Client: The target is acylphosphatase from Aliivibrio fischeri. The site spans a helix, a strand and the loop between them, and my binder is a nanobody.

Target: MSQKSYLFNVKGKVQRVGFRFHTAHNALKLGLTGYARNQEDGSVEVLVCGSKDKINQFLEWLQVGPQLARVDSIKQEETQWQELTDFKMY

Starting nanobody: EVQVVESGGGLVQPGGSLRLSCAASGFSPSEIVQPMAWYRQAPGNQHERVAIIYSSGVTEYRDSVKGRFTISRDNAKNTGYLQMNSLKSEDTAVYYCATKASTKGLELERKDYWGQGTQVTVSS

The predicted pose of the binder on its target:
């Protein structure tokens, strides 16, 4: 099965609202690895690695976010596949 | 023009049941309309998300309604449902259906489309 890696930049009210925690939770439930990292401009950078089908399911959640968050836009980019074993929060 | 219309609200006694329906139409072909959610608002309170269903069929519920409410959808009819069982007085609120859409492409812009709401009143 083909493994993919996608990088997302999530803009909105997405810091200090539990976003990275819930992102990690949802990614791991789908068997995805990667990370979620707060950016200085208030956005959150999210990398996910796994099957395209699972990444698509994850992206549908990511556009909603946890209840306290407001997701306004997501910029996406497919990146070179990365062999990761966990999902980290930075 | 996007239209979202709720129906099925009403007055019931505690312990009763209601089934809400949400019909959505009029989306642009360039939009992906995937998650459907139910929110509610009681007077003096903020909107709170009650349930959401994703295209995969995965659901999430507010803790206070778990085990009592069930969200579902019929993709062929573009219709969503909220089955509400074992209703309590604290469930009294206006219930809103929200469909969540985004544009296709490398930069996704989020849009939420809301209905006008349907009143649910639980009282003896």
């Amino acid at each position: 099965m083909s493994q993919k890696s996608y990088l997302f930049n999530v803009k909105g009210k997405v810091q200090r609202v539990g976003f990275r925690f819930h992102t990690a939770h949802n990614a791991l439930k789908l068997g995805l690895t990667g990370y979620a990292r707060n950016q200085e401009d208030g956005s959150v950078e999210v990398l996910v690695c796994g099957s395209k089908d699972k990444i698509n399911q994850f992206l549908e959640w990511l556009q909603v976010g946890p209840q306290l968050a407001r997701v306004d836009s997501i910029k996406q980019e497919e990146t070179q596949w990365q062999e990761l074993t966990d999902f980290k929060m930075y | 023009e996007v239209q979202v219309v709720e129906s099925g609200g009403g007055l019931v006694q505690p312990g009763g049941s209601l089934r809400l329906s949400c019909a959505a139409s009029g989306f642009s072909p360039s939009e992906i309309v995937q998650p459907m959610a139910w929110y509610r608002q009681a007077p003096g309170n903020q909107h709170e998300r009650v349930a959401i269903i994703y295209s995969s069929g995965v659901t999430e519920y507010r803790d206070s309604v778990k085990g009592r409410f069930t969200i579902s959808r019929d993709n062929a009819k573009n219709t969503g449902y909220l089955q509400m069982n074992s209703l309590k007085s604290e469930d009294t609120a206006v219930y809103y259906c929200a469909t969540k859409a985004s544009t296709k492409g490398l930069e996704l812009e989020r849009k939420d489309y809301w209905g006008q709401g349907t009143q649910v009143t639980v009282s003896s």

Consultant: Every structure and binding outcome here is a computed prediction, not a measurement. Numbering runs sequentially along each chain, without an antibody scheme. Each variant is compared with the parent sequence, meaning the best design so far.

Client: Is a variant with I to V at position 32 and E to L at 109 going to bind worse?

Consultant: No, it is predicted to bind better, and becomes the parent sequence. Position 32 in CDR1 makes no steady contact, and 109 in CDR3 only grazes target D72 and S73, before and after. Binder L108 trades packing on target L59 for Q76. Removing a negative charge near target D72 may help, but neither replacement is isolated.

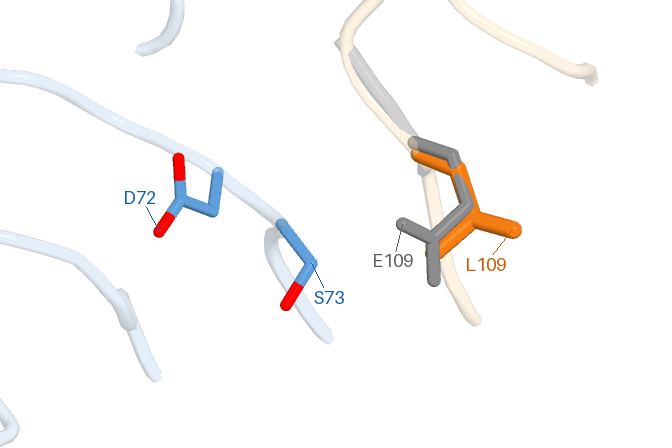
E to L at position 109 beside target D72 and S73, with the old side chain gray, the new one orange and target residues blue. Throughout, dashed lines are the polar contacts of just the one model drawn; the description keeps to bonds found in a majority of the models.

Client: What is expected of L to K at position 109?

Consultant: Likely comparable binding, so leucine stays. Lysine also just brushes target D72 and S73, and its positive charge brings no evident benefit.

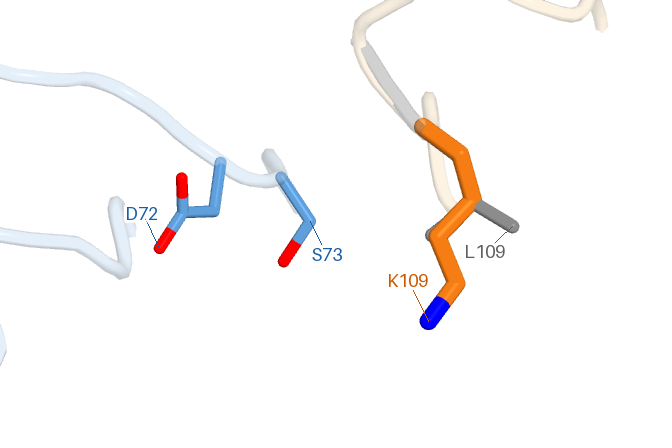
L to K at position 109, with target D72 and S73.

Client: With P to A at position 35, would binding suffer?

Consultant: No, predicted binding improves greatly, and alanine is carried forward. This CDR1 proline rests against target E60 and V64, whereas alanine hardly reaches V64. Binder Q34 moves from target E60 to hydrogen-bond and pack with Q63, and binder S56 gains a backbone hydrogen bond to target E60. Removing the rigid ring may let the neighboring loops settle against the helix.

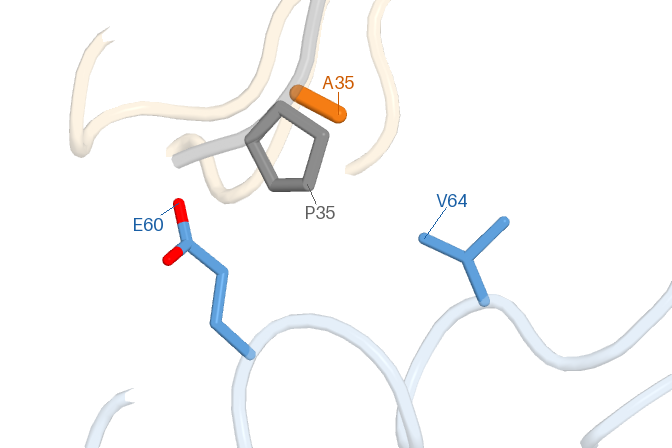
P to A at position 35, with target E60 and V64.

Client: Are G to R at position 105 and L to V at 108 likely to strengthen binding?

Consultant: No, they are predicted to weaken it greatly. In CDR3, arginine loses glycine's backbone hydrogen bond to target Q76. Valine keeps the backbone pairing with target I74 and packing on Q63, but falls short of L59. Either loss could contribute.

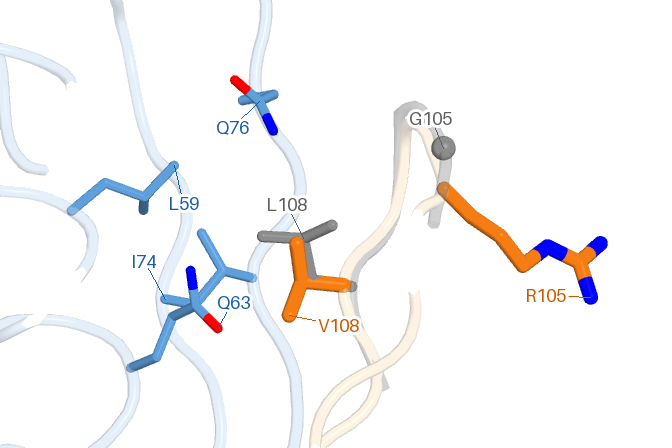
G to R at position 105 and L to V at 108, with target L59, Q63, I74 and Q76.

Client: Tighter or looser after S to K at position 56?

Consultant: Looser, as modelled. This CDR2 serine hydrogen-bonds to target E60 through both backbone and side chain. Lysine keeps only the backbone bond, so an opposite charge seems a poor substitute for a well-placed hydroxyl.

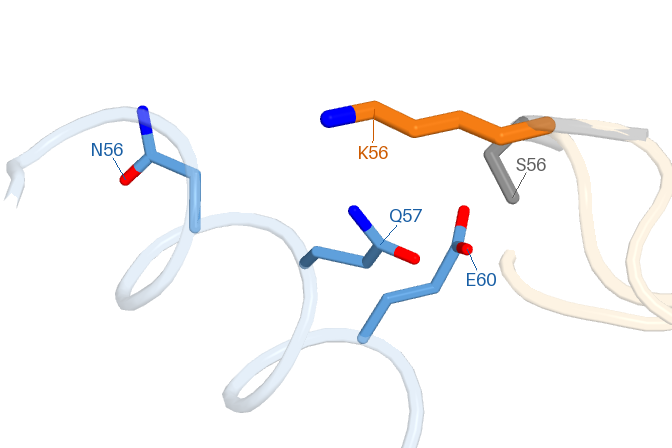
S to K at position 56, with target N56, Q57 and E60.

Client: How does L to V at position 106 with R to I at 110 rank?

Consultant: Level with the parent sequence in predicted binding, so neither is kept. Both positions retain their backbone pairing, with target Q76 and D72 respectively. Isoleucine loses arginine's hydrogen bond to the target Q63 backbone, and binder Q34 also loses its bond to Q63. Added packing on target S73 and I74 may compensate.

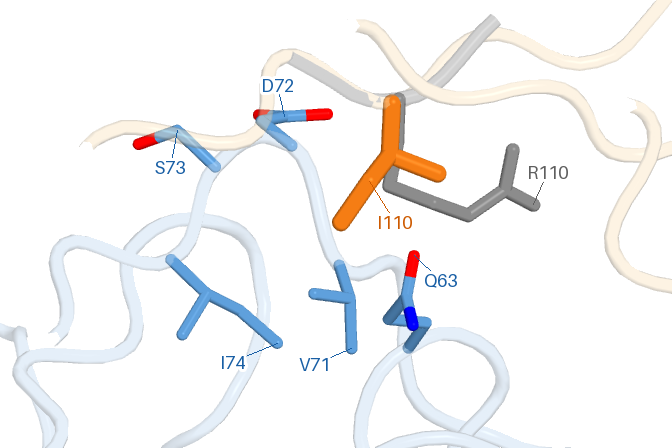
R to I at position 110, with target Q63 and V71 through I74.

Client: Is G to L at position 105 going to make binding worse?

Consultant: Yes, worse is the prediction. Leucine finds no lasting contact, and both binder 105 and 106 lose their backbone bonds to target Q76. Glycine probably allows a loop shape that larger residues disfavor.

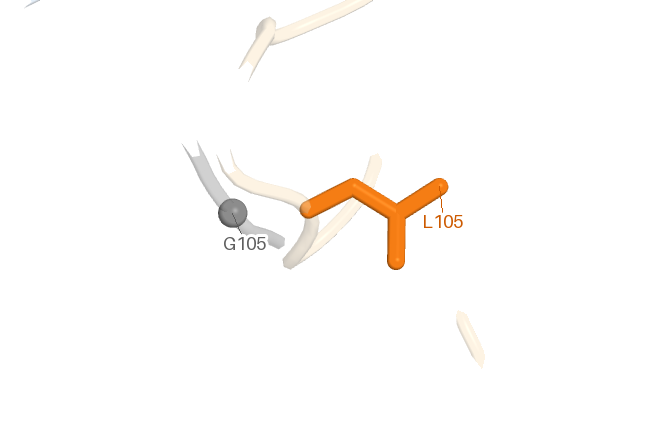
G to L at position 105, with no target residue near enough to draw.

Client: What is the outlook for L to P at position 108?

Consultant: Binding is expected to be severely impaired. Leucine lies against target L59 and Q63 and pairs with the I74 backbone. Proline, which lacks a backbone NH, merely skims target D72 through I74. The disruption appears to spread: binder Q34 loses packing on target Q63, and binder S102 and G105 lose hydrogen bonds to target Q63 and Q76.

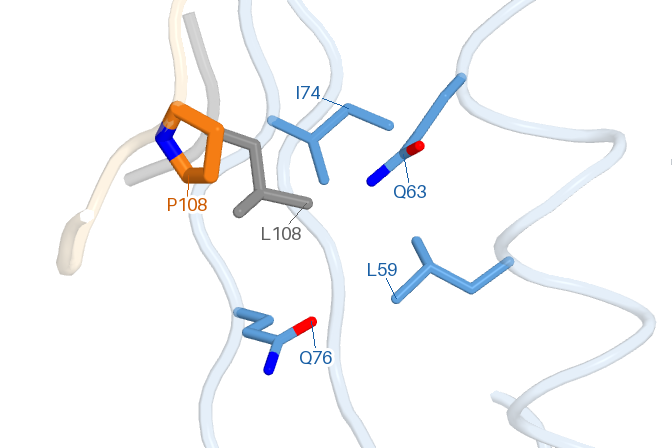
L to P at position 108, with target L59, Q63, I74 and Q76.

Client: Would binding suffer with Q to N at position 34 and L to V at 106?

Consultant: No, it is predicted to hold steady, and the parent sequence stays. The shorter asparagine still hydrogen-bonds to target Q63 but stops packing against it. Valine keeps the backbone bond to target Q76 and adds contact with K75.

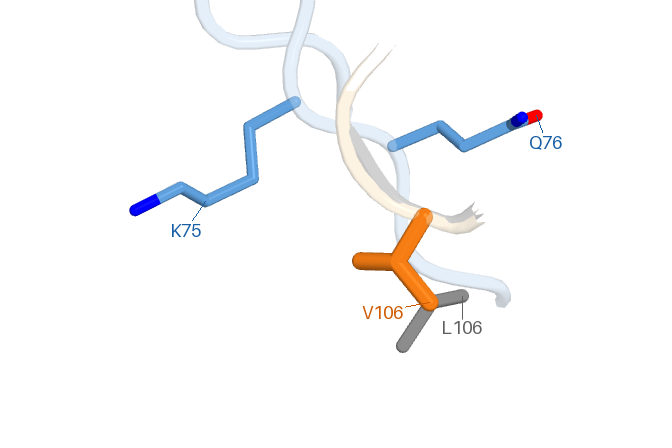
L to V at position 106, with target K75 and Q76.

Client: Is K to Q at position 100 with L to V at 108 likely to strengthen binding?

Consultant: No, the prediction is much weaker binding. In CDR3, glutamine gives up most of lysine's contact with target V64, and valine again misses target L59. Both variants carrying V108 fare badly, which casts suspicion on it, though neither tests it alone.

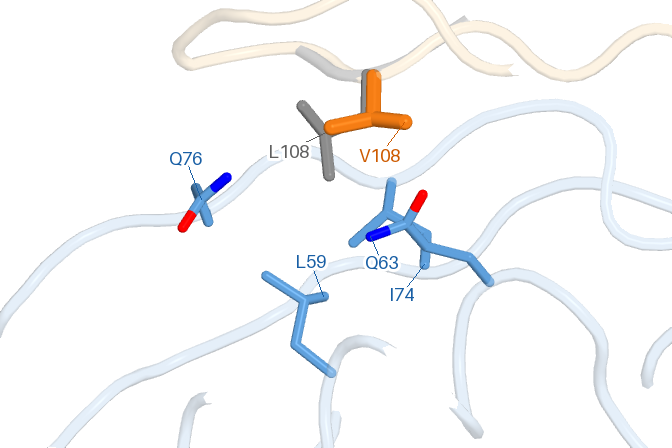
L to V at position 108, with target L59, Q63, I74 and Q76.

Client: Tighter or looser after S to Y at position 56 and R to N at 110?

Consultant: Far looser, by prediction. Tyrosine leans on target Q57 and E60 but forfeits both of serine's hydrogen bonds. Asparagine still bonds to the target backbone, yet loses arginine's packing on target Q63 and V71. Binder Q34 also loses its bond to Q63. The blame cannot be divided between the replacements.

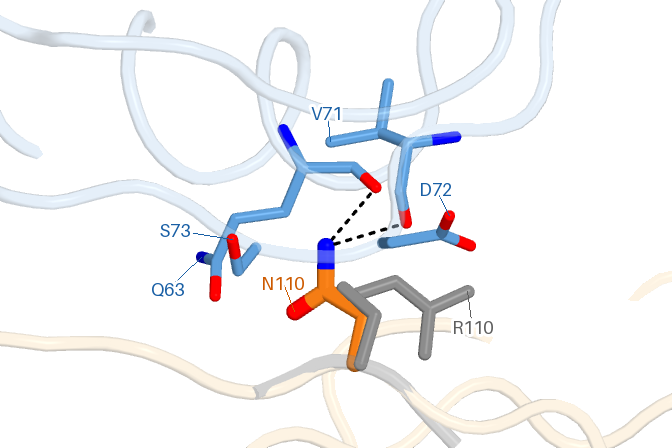
R to N at position 110, with target Q63, V71, D72 and S73.

Client: Where does E to L at position 31 with I to P at 52 rank?

Consultant: Above the parent sequence in predicted binding, so both are carried forward. Position 31 in CDR1 has no steady contact either way, and proline in CDR2 loses isoleucine's contact with target V64. The gains lie elsewhere: binder framework R49 forms hydrogen bonds with target G65 and Q67, and the binder's own E60 bonds to target W61. The nanobody may sit differently, but the local contacts do not show which replacement is responsible.

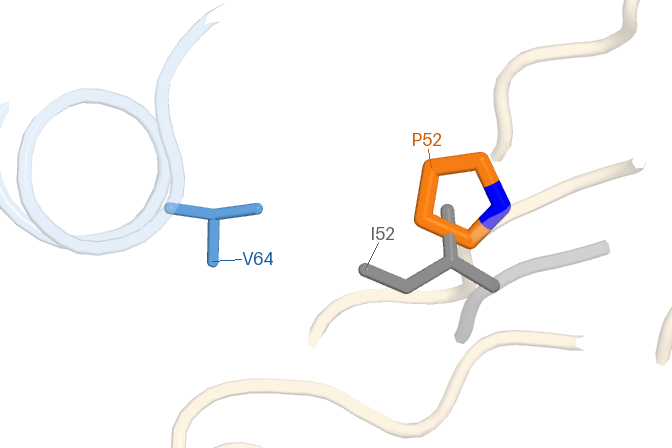
I to P at position 52, with target V64.

Client: Will a variant with L to I at position 108 and L to Q at 109 bind worse?

Consultant: No, about equally in the model, and neither is kept. Unlike valine, isoleucine preserves the contact with target L59, along with those to Q63 and I74. Glutamine stays at the fringe of target D72 and S73, while binder E107 loses contact with target K75.

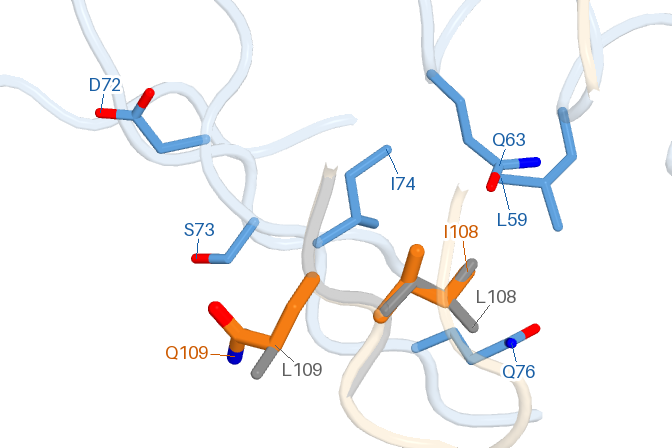
L to I at position 108 and L to Q at 109, with target L59, Q63, D72 through I74, and Q76.

Client: What should I expect from Y to F at position 54?

Consultant: Expect comparable binding, so tyrosine stays. Either ring in CDR2 covers target E60, W61 and V64, suggesting that the hydroxyl is dispensable. Binder S55 loses its hydrogen bond to target E60 without evident cost.

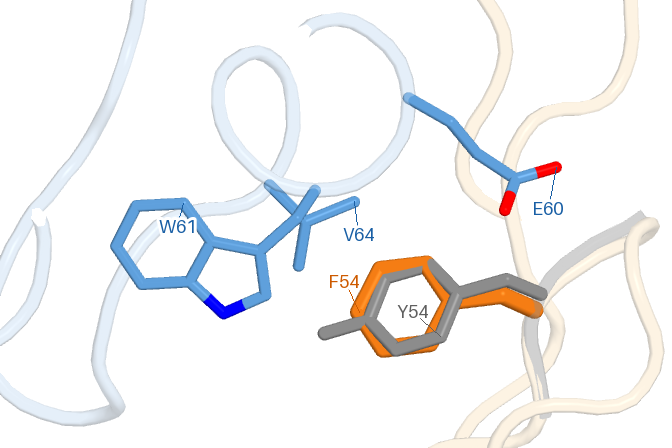
Y to F at position 54, with target E60, W61 and V64.

Client: Would binding suffer from L to V at position 106 alone?

Consultant: No, computed binding holds steady, and leucine remains. The backbone bond to target Q76 survives the smaller side chain, although binder E107 slips off target K75.

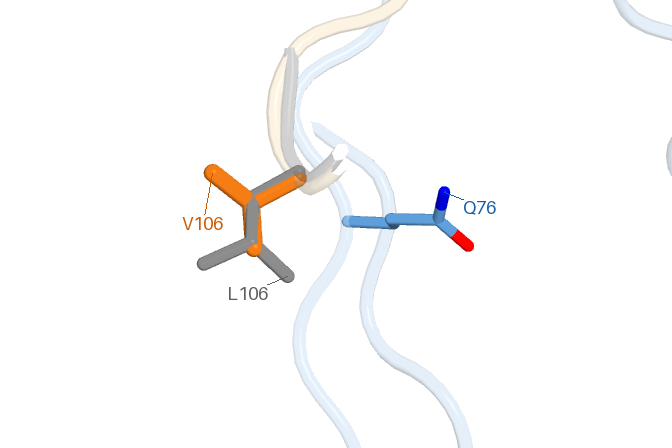
L to V at position 106, with target Q76.

Client: Are L to Y at position 106 and L to F at 109 likely to strengthen binding?

Consultant: No, they are predicted to be neutral and are not kept. Tyrosine retains the backbone bond and adds packing on target K75 and Q76. Phenylalanine settles against target S73, to which binder E107 now hydrogen-bonds. Extra contact along this strand apparently need not mean a better design.

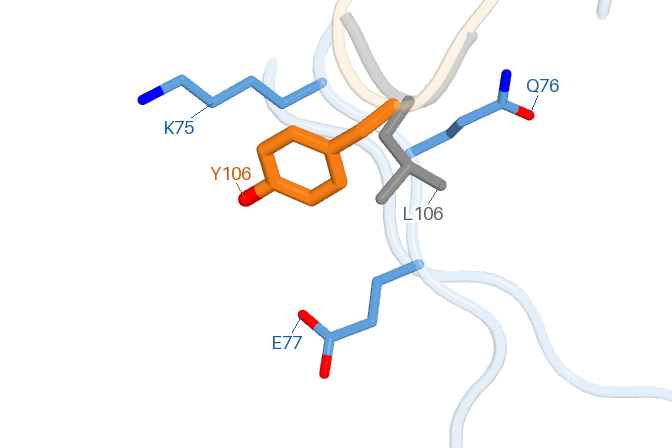
L to Y at position 106, with target K75, Q76 and E77.

Client: Which design ranks highest overall?

Consultant: The one with E to L at position 31, I to V at 32, P to A at 35, I to P at 52 and E to L at 109. It is predicted to bind far better than the start, with a confidently modelled interface.

Its sequence: EVQVVESGGGLVQPGGSLRLSCAASGFSPSLVVQAMAWYRQAPGNQHERVAPIYSSGVTEYRDSVKGRFTISRDNAKNTGYLQMNSLKSEDTAVYYCATKASTKGLELLRKDYWGQGTQVTVSS

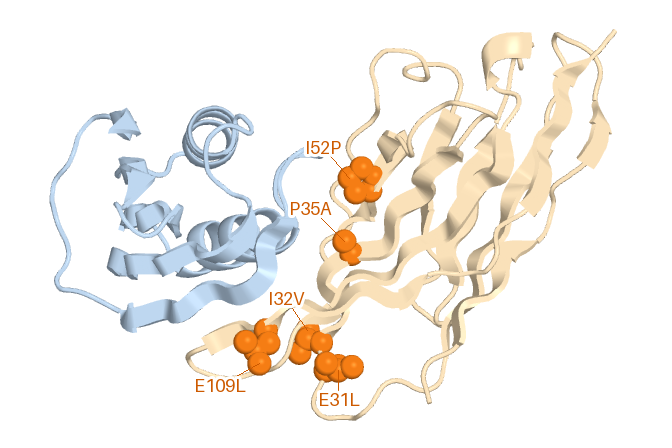
The whole final complex, with the target pale blue, the binder pale orange and side chains that differ from the start as orange spheres.

Client: What does this target want from a binder?

Consultant: Along the strand, the predictions favor backbone pairing from binder 106, 108 and 110 to target Q76, I74 and D72. They favor glycine at 105, and leucine or isoleucine at 108 to reach target L59. Position 110 seems to need a side chain that packs on target Q63 and V71, while 106 and 109 tolerate variety.

Against the helix, they favor alanine over proline at binder 35, an aromatic ring at 54, serine at 56 for target E60, and an amide at 34 for target Q63. Binder R49 holds the connecting loop. They argue against bulky residues at binder 56 or 105, proline at 108, and probably valine there too.